The starting design is an 86-residue minibinder that rests its third and fourth helices, and the loop joining them, against a phosphoadenosine phosphosulphate reductase domain-containing protein. Every structure and binding outcome here is predicted, not measured.

Target: MGAILFESIKTASKITDTILVGLSTGKDSIVTYDLCTKYFKNVYPYFMYLVPGLEFQERTLRYYEKLYRNEIIRMPHFELSDFYRYGSFRPADPYVKIVSITEQYDYLRLQTGAHWIACGERIADSIVRRAMIKQSGSIDLKRGRMYPIAEWNKKEILHYIKQNKLYLSPENKKLGFSFRSLEGSELAAIKSLFPADYEKILHFFPLAGAAVKRFEDYG

Starting binder: MSELEKKQERVIRRAIRAIEEALKKGLPKEEVIKVLKKHLKALLDVETDDAKDVKAMIEVIESILSNIDRGDNVKGVLEVVVYQLE

Computed backbone of the complex, before any changes:
């Protein structure tokens, strides 16, 4: 892999020795986490769930906890408050307060003492970036966020995974970790492959069964 | 290019040079703050509603000052900004 792909995270590591990193068990987040373990002295990984304790997600989390001897913080996804308040696949509860992503970041910062957050998003070009900042990895000083793989393509991601022998579960390749939308197609796949996890999901989202039936009937 | 646009461009270039010089000279924290506040004031004096580049430069300086106030490494912050402005 070319040395230029690592200039963003190398530059970011000069700001602080301590980083929060979001782990979604997908390929981009796993690569971002592995990079952080190599460039930062203290790394605080976190995982935002819609349903806690799903085995198909927890398998990957436990693998990386063992690999890096570092606990992954589990916390509710900020969108969960929207699902509860407005009744996505469950009865609405108008007393639920909406939690913003900013509030969740503030919580993580308070709990760990870390400020900077590494994100596994790959960046789309912006007019402001082209006018002010040369094309490289994105470092957002205002928000304390950095995007170490922002300029990586899929081939570079997969090459890094292979070179560093990083684990991706077979279900992750199929499901893509987009479960937070509770789409019928993903729920149907979970029902087939992980029936116990599917039952846990129905406990929290009782009306999700209708979405699965609609997908099974209409495709 | 208009005379207003030329004036705004000069103020922006001076701010960028000041950031680069602060990094090159390894200025202590308090001197970096003083220099940046001087150039922030100059940028605010030429800011107009349609001056996107001036507003962007103001944001850069405000971000540096905020990071320094939070206790981030001053040299590291300046290196990132210089790199992003190249």
């Amino acid at each position: 892999m070319g040395a230029i792909l690592f200039e963003s995270i190398k530059t970011a590591s000069k700001i602080t020795d301590t980083i929060l990193v979001g782990l979604s068990t997908g390929k981009d987040s796993i690569v971002t986490y592995d990079l952080c373990t190599k460039y930062f002295k203290n790394v605080y990984p976190y995982f935002m769930y819609l349903v806690p304790g799903l085995e198909f997600q927890e398998r990957t989390l436990r693998y990386y906890e063992k690999l890096y001897r570092n606990e992954i913080i589990r916390m509710p996804h900020f969108e969960l408050s929207d699902f509860y308040r407005y009744g996505s696949f469950r009865p609405a509860d108008p007393y639920v307060k909406i939690v913003s992503i900013t509030e969740q970041y503030d919580y993580l910062r308070l709990q760990t003492g870390a400020h900077w957050i590494a994100c596994g998003e790959r960046i789309a070009d912006s007019i402001v970036r082209r006018a002010m900042i040369k094309q490289s990895g994105s470092i957002d000083l205002k928000r304390g966020r950095m995007y170490p793989i922002a300029e990586w393509n899929k081939k570079e991601i997969l090459h890094y995974i292979k070179q560093n022998k990083l684990y991706l579960s077979p279900e992750n390749k199929k499901l893509g970790f987009s479960f937070r939308s509770l789409e019928g197609s993903e729920l149907a796949a979970i029902k087939s492959l992980f029936p116990a996890d599917y039952e846990k999901i129905l406990h929290f989202f009782p009306l999700a069964g209708a979405a699965v039936k609609r997908f099974e009937d209409y495709g | 290019m208009s005379e207003l646009e030329k004036k705004q461009e000069r103020v922006i270039r001076r701010a960028i040079r000041a950031i680069e010089e602060a990094l090159k000279k390894g200025l202590p924290k308090e001197e970096v703050i003083k220099v940046l506040k001087k150039h922030l004031k100059a940028l605010l004096d030429v800011e107009t509603d349609d001056a996107k580049d001036v507003k962007a430069m103001i944001e850069v300086i405000e971000s540096i000052l905020s990071n320094i106030d939070r206790g981030d490494n001053v040299k590291g912050v300046l290196e990132v900004v210089v790199y992003q402005l190249e």

On the binder's helix 3, Glu59 forms a salt bridge with target Lys142, Ser63 packs against Leu141, Asn67 hydrogen-bonds to the Leu141 backbone, and Arg70 hydrogen-bonds to His115. In the loop, Asp72 and Asn73 lie against target Ile15, with Asp72 hydrogen-bonded to Trp116. On helix 4, Glu79 pairs with target Lys14, Val77 and Val80 cover Leu141, and Gln84 hydrogen-bonds to the Ile139 backbone.

Substitutions are always in the binder. Each variant is compared with the parent sequence, the best design so far.

## Variant 1: positions 36 and 76

Leu36→Gly with Gly76→Ala is predicted to be tolerated. Position 36, in helix 2, makes no steady target contact. Ala76 adds a methyl against target Lys14 and Ile15, which glycine only grazes, but the Glu79 salt bridge disappears. Gains and losses may cancel, and the parent sequence stays.

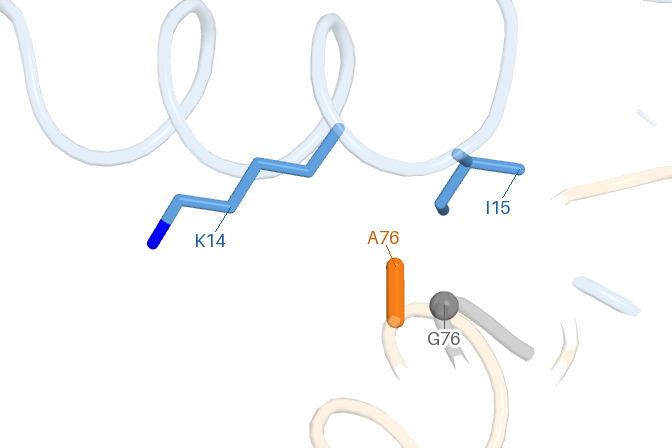
Gly76→Ala beside target Lys14 and Ile15, with the old side chain gray, the new one orange and target residues blue. Only one of the repeated predictions is pictured each time, with dashes for its possible hydrogen bonds; the text follows the consensus of the predictions, so the two can differ.

## Variant 2: positions 57, 59, 60 and 84

Met57→Tyr, Glu59→Trp, Val60→Thr and Gln84→Pro together are predicted to be harmful, and are dropped. No reliable pose emerges. Tryptophan cannot replace the salt bridge to target Lys142, while proline lacks the amide that reached the Ile139 backbone and may distort helix 4.

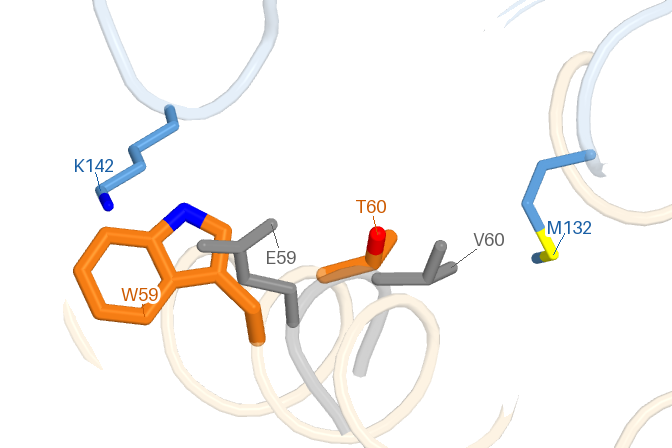
Glu59→Trp and Val60→Thr overlaid on the parent pose, near target Met132 and Lys142.

## Variant 3: positions 60 and 70

With Val60→Met and Arg70→Trp, predicted affinity decreases sharply, so neither is kept. Val60 has no steady target contact, whereas Arg70 lies along target His115. A rigid indole may fit poorly where flexible arginine does, though the variant's pose is too uncertain to tell.

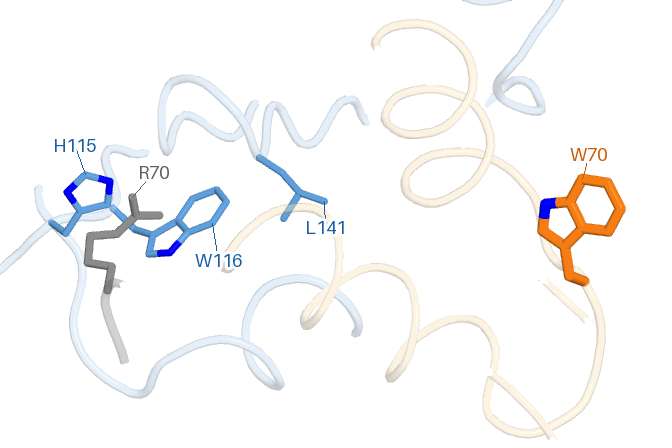
Arg70→Trp overlaid on the parent pose, near target His115, Trp116 and Leu141.

## Variant 4: positions 59 and 72

Glu59→Asp with Asp72→Phe is predicted to be advantageous and becomes the parent sequence. Phe72 gives up aspartate's hydrogen bond but packs against target Ile15, Thr16, His115 and Trp116, a largely nonpolar and aromatic patch that suits a ring. Binder Asn67 now hydrogen-bonds to Trp116 instead. Because the shorter Asp59 loses the Lys142 salt bridge, Phe72 is the likelier source of the gain.

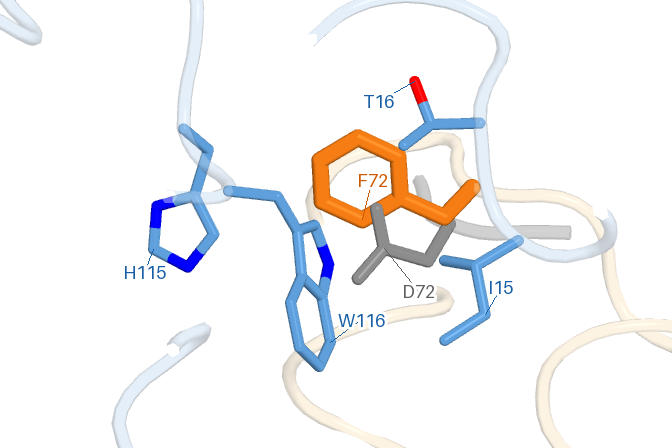
Asp72→Phe among target Ile15, Thr16, His115 and Trp116.

## Variant 5: positions 48, 76, 77 and 81

Predicted affinity increases with Thr48→Ala, Gly76→Ala, Val77→Ile and Val81→Ala, and all are carried forward. Ala76 again meets target Lys14 and Ile15, and should steady helix 4 better than glycine. Ile77 keeps Leu141 but leaves Ile15, Ala81 only brushes Leu141, and Ala48 makes no steady contact. Asp59 now pairs with Lys142, while Glu79 loses its salt bridge and Val80 loses Thr11 and Ile15. No single substitution can be credited.

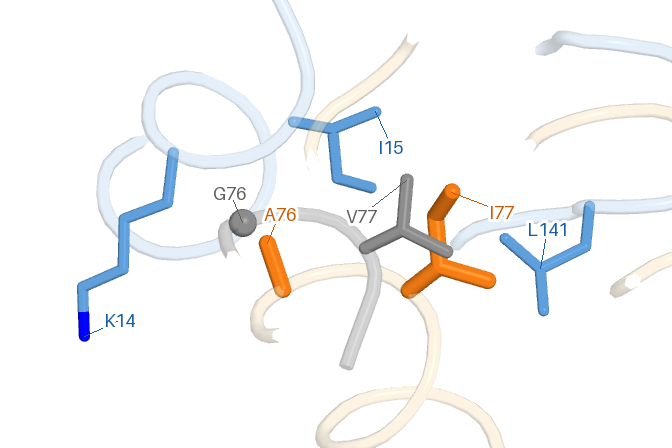
Val77→Ile and Gly76→Ala beside target Lys14, Ile15 and Leu141.

## Variant 6: positions 67 and 73

Asn67→Asp plus Asn73→Asp is predicted to be very damaging and is discarded. In the parent sequence, Asn67 hydrogen-bonds to the backbone of target Leu141, and Asn73 lies on Ile15, joined backbone to backbone. Aspartate cannot donate a side-chain hydrogen bond and is costly to bury, which may explain why no dependable pose is found.

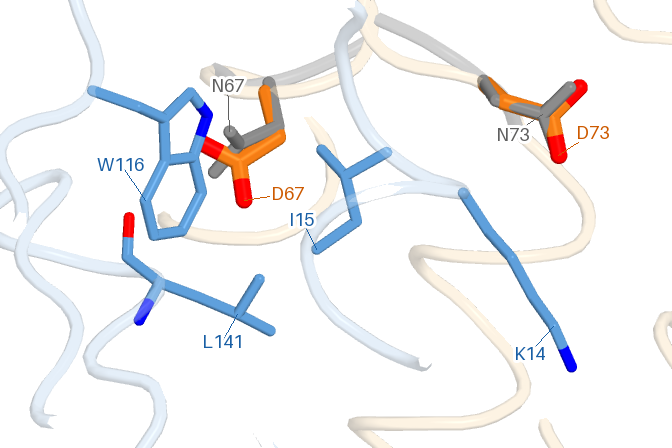
Asn67→Asp and Asn73→Asp overlaid on the parent pose, near target Lys14, Ile15, Trp116 and Leu141.

## Variant 7: positions 72 and 76

Phe72→Tyr and Ala76→Val cause a steep decrease in predicted affinity, and the parent sequence stands. Both new residues keep their predecessors' partners, but neighboring Asn73 loses its packing and backbone hydrogen bond with target Ile15. The added hydroxyl or branched side chain may push the loop out of position.

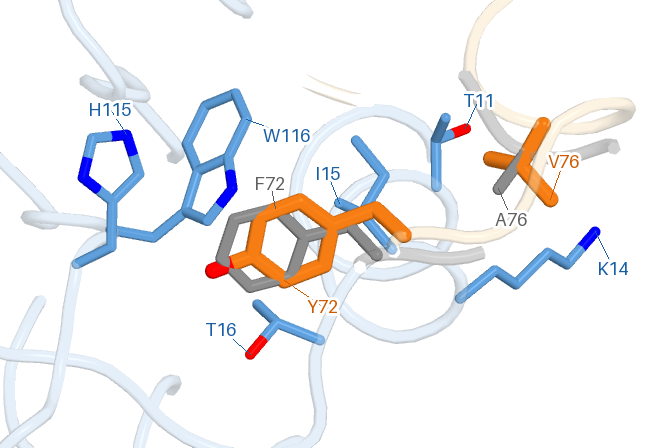
Phe72→Tyr and Ala76→Val beside target Thr11, Lys14, Ile15, Thr16, His115 and Trp116.

## Variant 8: positions 63 and 83

Ser63→Asp with Tyr83→Phe is predicted to be strongly harmful and is not retained. Ser63 touches target Leu141 and Lys142, but Asp63 keeps only Lys142, without forming a salt bridge. Neither residue at 83 makes steady contact here, so a charge beside nonpolar Leu141 is the more plausible cause.

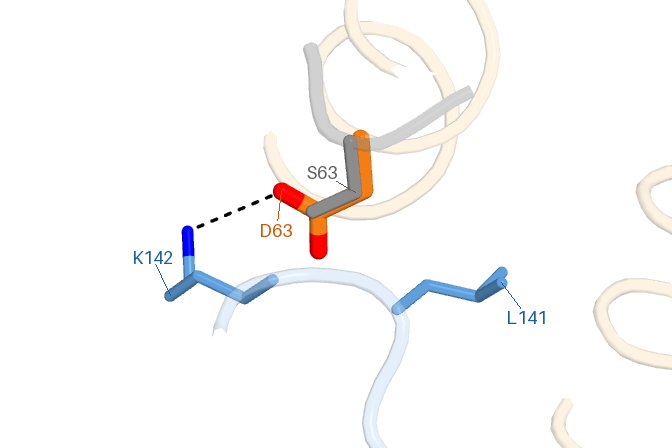
Ser63→Asp next to target Leu141 and Lys142.

## Variant 9: positions 76 and 81

For Ala76→Arg with Ala81→Ser, predicted affinity decreases greatly, and the pair is set aside. The pose is uncertain, but arginine would put a long, positive side chain where a methyl fits against target Ile15 and the positive Lys14. Serine adds polarity near Leu141.

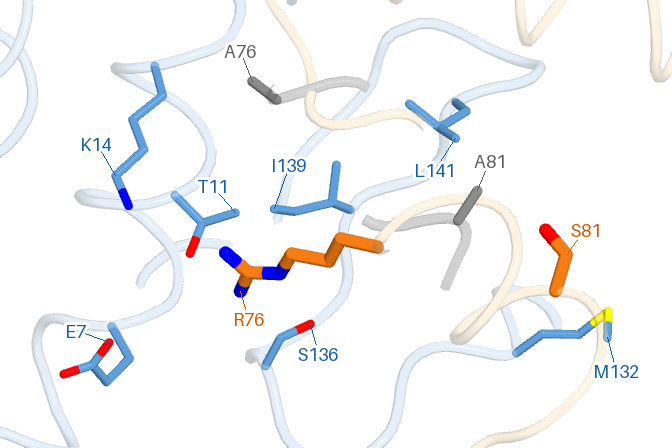
Ala76→Arg and Ala81→Ser overlaid on the parent pose, with target residues including Thr11, Lys14, Ile139 and Leu141.

## Variant 10: positions 67, 72, 73 and 83

Asn67→Ser, Phe72→Thr, Asn73→Thr and Tyr83→Asn are together predicted to be severely damaging, leaving the parent sequence unchanged. No credible pose results. Threonine offers less surface than Phe72 to target His115 and Trp116, and serine may be too short for Asn67's hydrogen bonds.

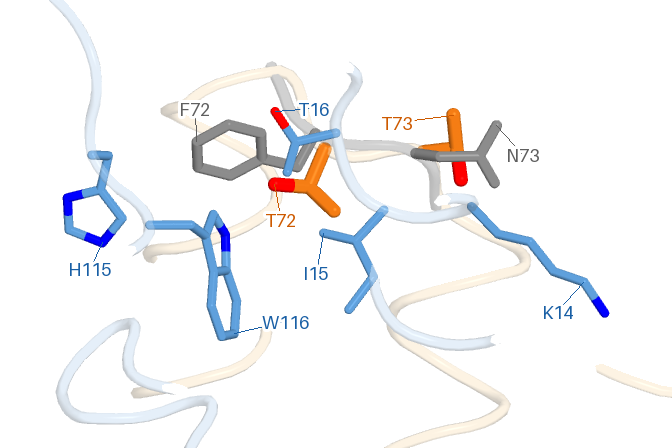
Phe72→Thr and Asn73→Thr overlaid on the parent pose, near target Lys14, Ile15, Thr16, His115 and Trp116.

## Variant 11: positions 72 and 77

Phe72→Leu with Ile77→Val brings a large decrease in predicted affinity and is dropped. The variant cannot be placed with confidence. Val77 already packed on target Leu141 in earlier parent sequences, so suspicion falls on Leu72, which is hydrophobic but lacks a flat ring to set against His115 and Trp116.

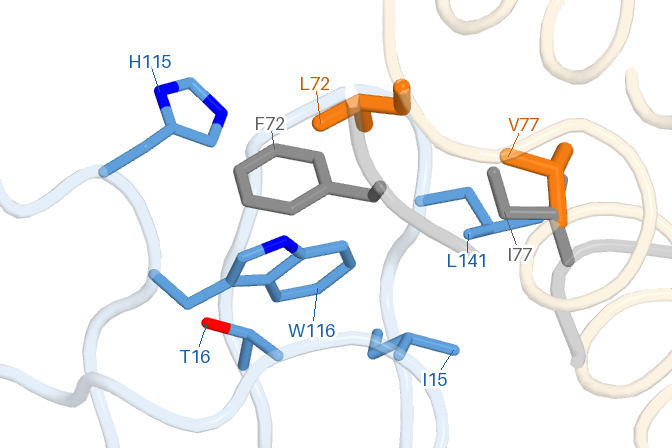
Phe72→Leu and Ile77→Val with target Ile15, Thr16, His115, Trp116 and Leu141.

## Variant 12: positions 72 and 79

The pair Phe72→Ile and Glu79→Leu is predicted to be highly harmful and is not adopted. Again the pose is unreliable. Glu79 only grazes target Lys14 in the parent sequence, so the probable cost is exchanging the well-packed ring at 72 for a branched side chain.

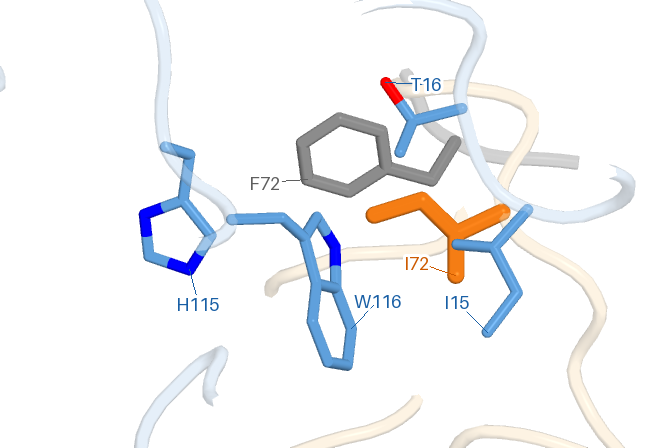
Phe72→Ile overlaid on the parent pose, near target Ile15, Thr16, His115 and Trp116.

## Variant 13: positions 21 and 50

Glu21→Lys with Asp50→Ala is predicted to be helpful, giving a new parent sequence. Position 21 in helix 1 and position 50 in a loop have no steady target contact before or after, so contacts do not explain the gain. The binder becomes less negative, which might affect its fold or long-range electrostatics.

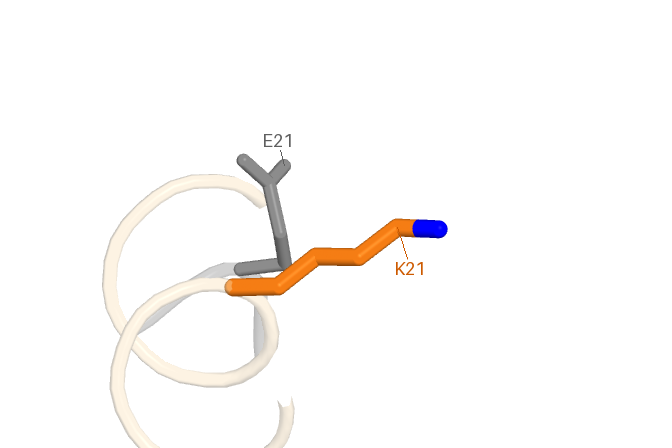
Glu21→Lys, with no target residue close enough to draw.

## Variant 14: positions 33 and 64

With Ile33→Val and Ile64→Ala, predicted affinity decreases, and both are discarded. Position 33, in helix 2, makes no steady target contact. Ile64 only brushes target Leu141, yet in this variant both that touch and Ile77's packing on Leu141 vanish. Ile64 may support its neighbor from within the binder.

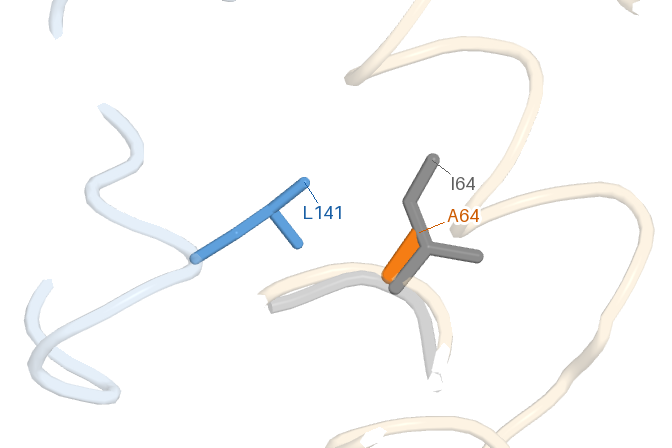
Ile64→Ala near target Leu141.

## Variant 15: positions 59, 73, 77 and 83

Asp59→Ile, Asn73→His, Ile77→Val and Tyr83→Lys are predicted to be very damaging as a set, so the parent sequence remains. His73 and Val77 preserve the contacts with target Ile15 and Leu141, and Lys83 makes no steady contact. However, Ile59 touches Lys142 without pairing with its charge, and Asn67 loses its hydrogen bond to Trp116. These polar losses may contribute.

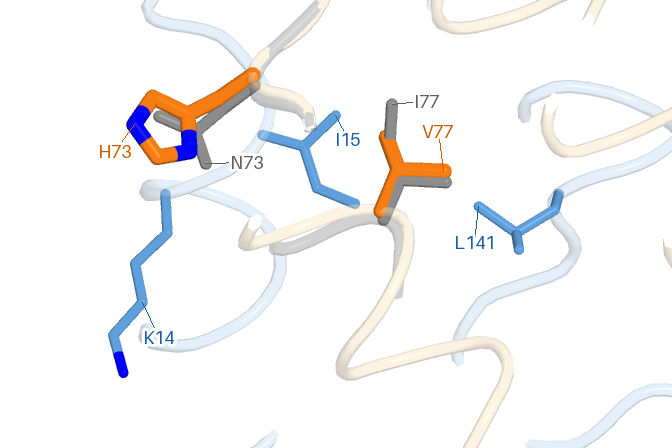
Asn73→His and Ile77→Val beside target Lys14, Ile15 and Leu141.

## Variant 16: positions 70, 72, 79 and 83

Combining Arg70→Thr, Phe72→Tyr, Glu79→Tyr and Tyr83→Gly decreases predicted affinity markedly, and none is kept. There is no trustworthy pose. Threonine may not reach target His115 as Arg70 does, Tyr72 again brings a hydroxyl to the Trp116 patch, and glycine may loosen helix 4.

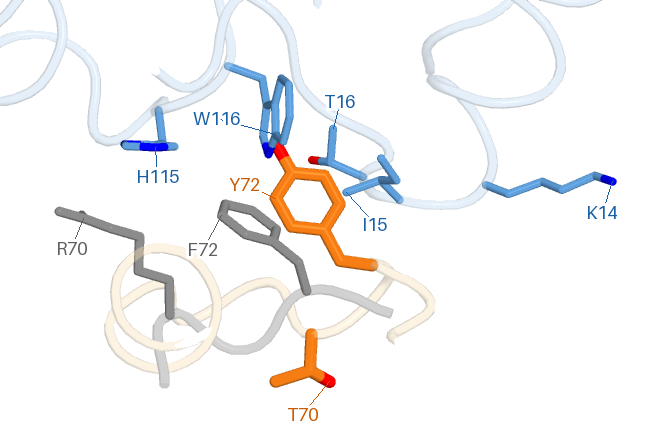
Phe72→Tyr and Arg70→Thr overlaid on the parent pose, near target Lys14, Ile15, Thr16, His115 and Trp116.

## The resulting design

Variant 13 is the best overall, with a confidently modelled interface and much better predicted binding than the start. It carries Glu21→Lys, Thr48→Ala, Asp50→Ala, Glu59→Asp, Asp72→Phe, Gly76→Ala, Val77→Ile and Val81→Ala.

Final binder: MSELEKKQERVIRRAIRAIEKALKKGLPKEEVIKVLKKHLKALLDVEADAAKDVKAMIDVIESILSNIDRGFNVKAILEVAVYQLE

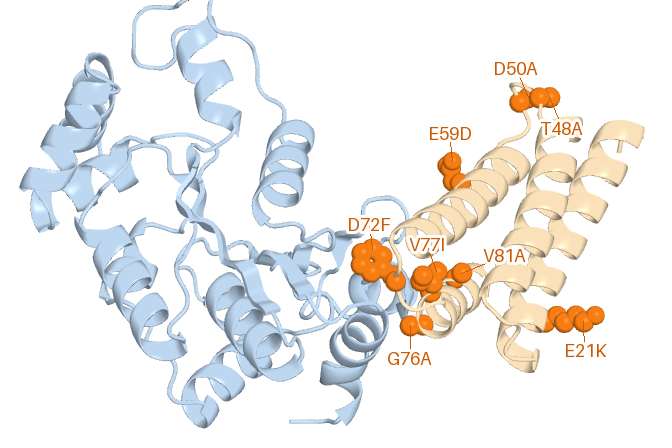
The whole final complex, target pale blue and binder pale orange, with side chains that differ from the start as orange spheres.

## What this target wants

The predictions favor phenylalanine at binder position 72, against target Ile15, Thr16, His115 and Trp116. Beside it, they favor a backbone hydrogen bond from position 73 to Ile15 and a small residue such as alanine at 76. Target Leu141 is best covered by small, neutral Ser63 and aliphatic Ile77 and Val80, with Ile64 behind them. The favored polar contacts are an acid at 59 for Lys142, an amide at 67 for Trp116 and the Leu141 backbone, and Gln84 for the Ile139 backbone, while long Arg70 lies along His115.

The predictions disfavor trading Phe72 for tyrosine, leucine, isoleucine or threonine, enlarging position 76, placing aspartate at 63, 67 or 73, and shrinking Ile64. Since substitutions always came in groups, each of these preferences is an inference.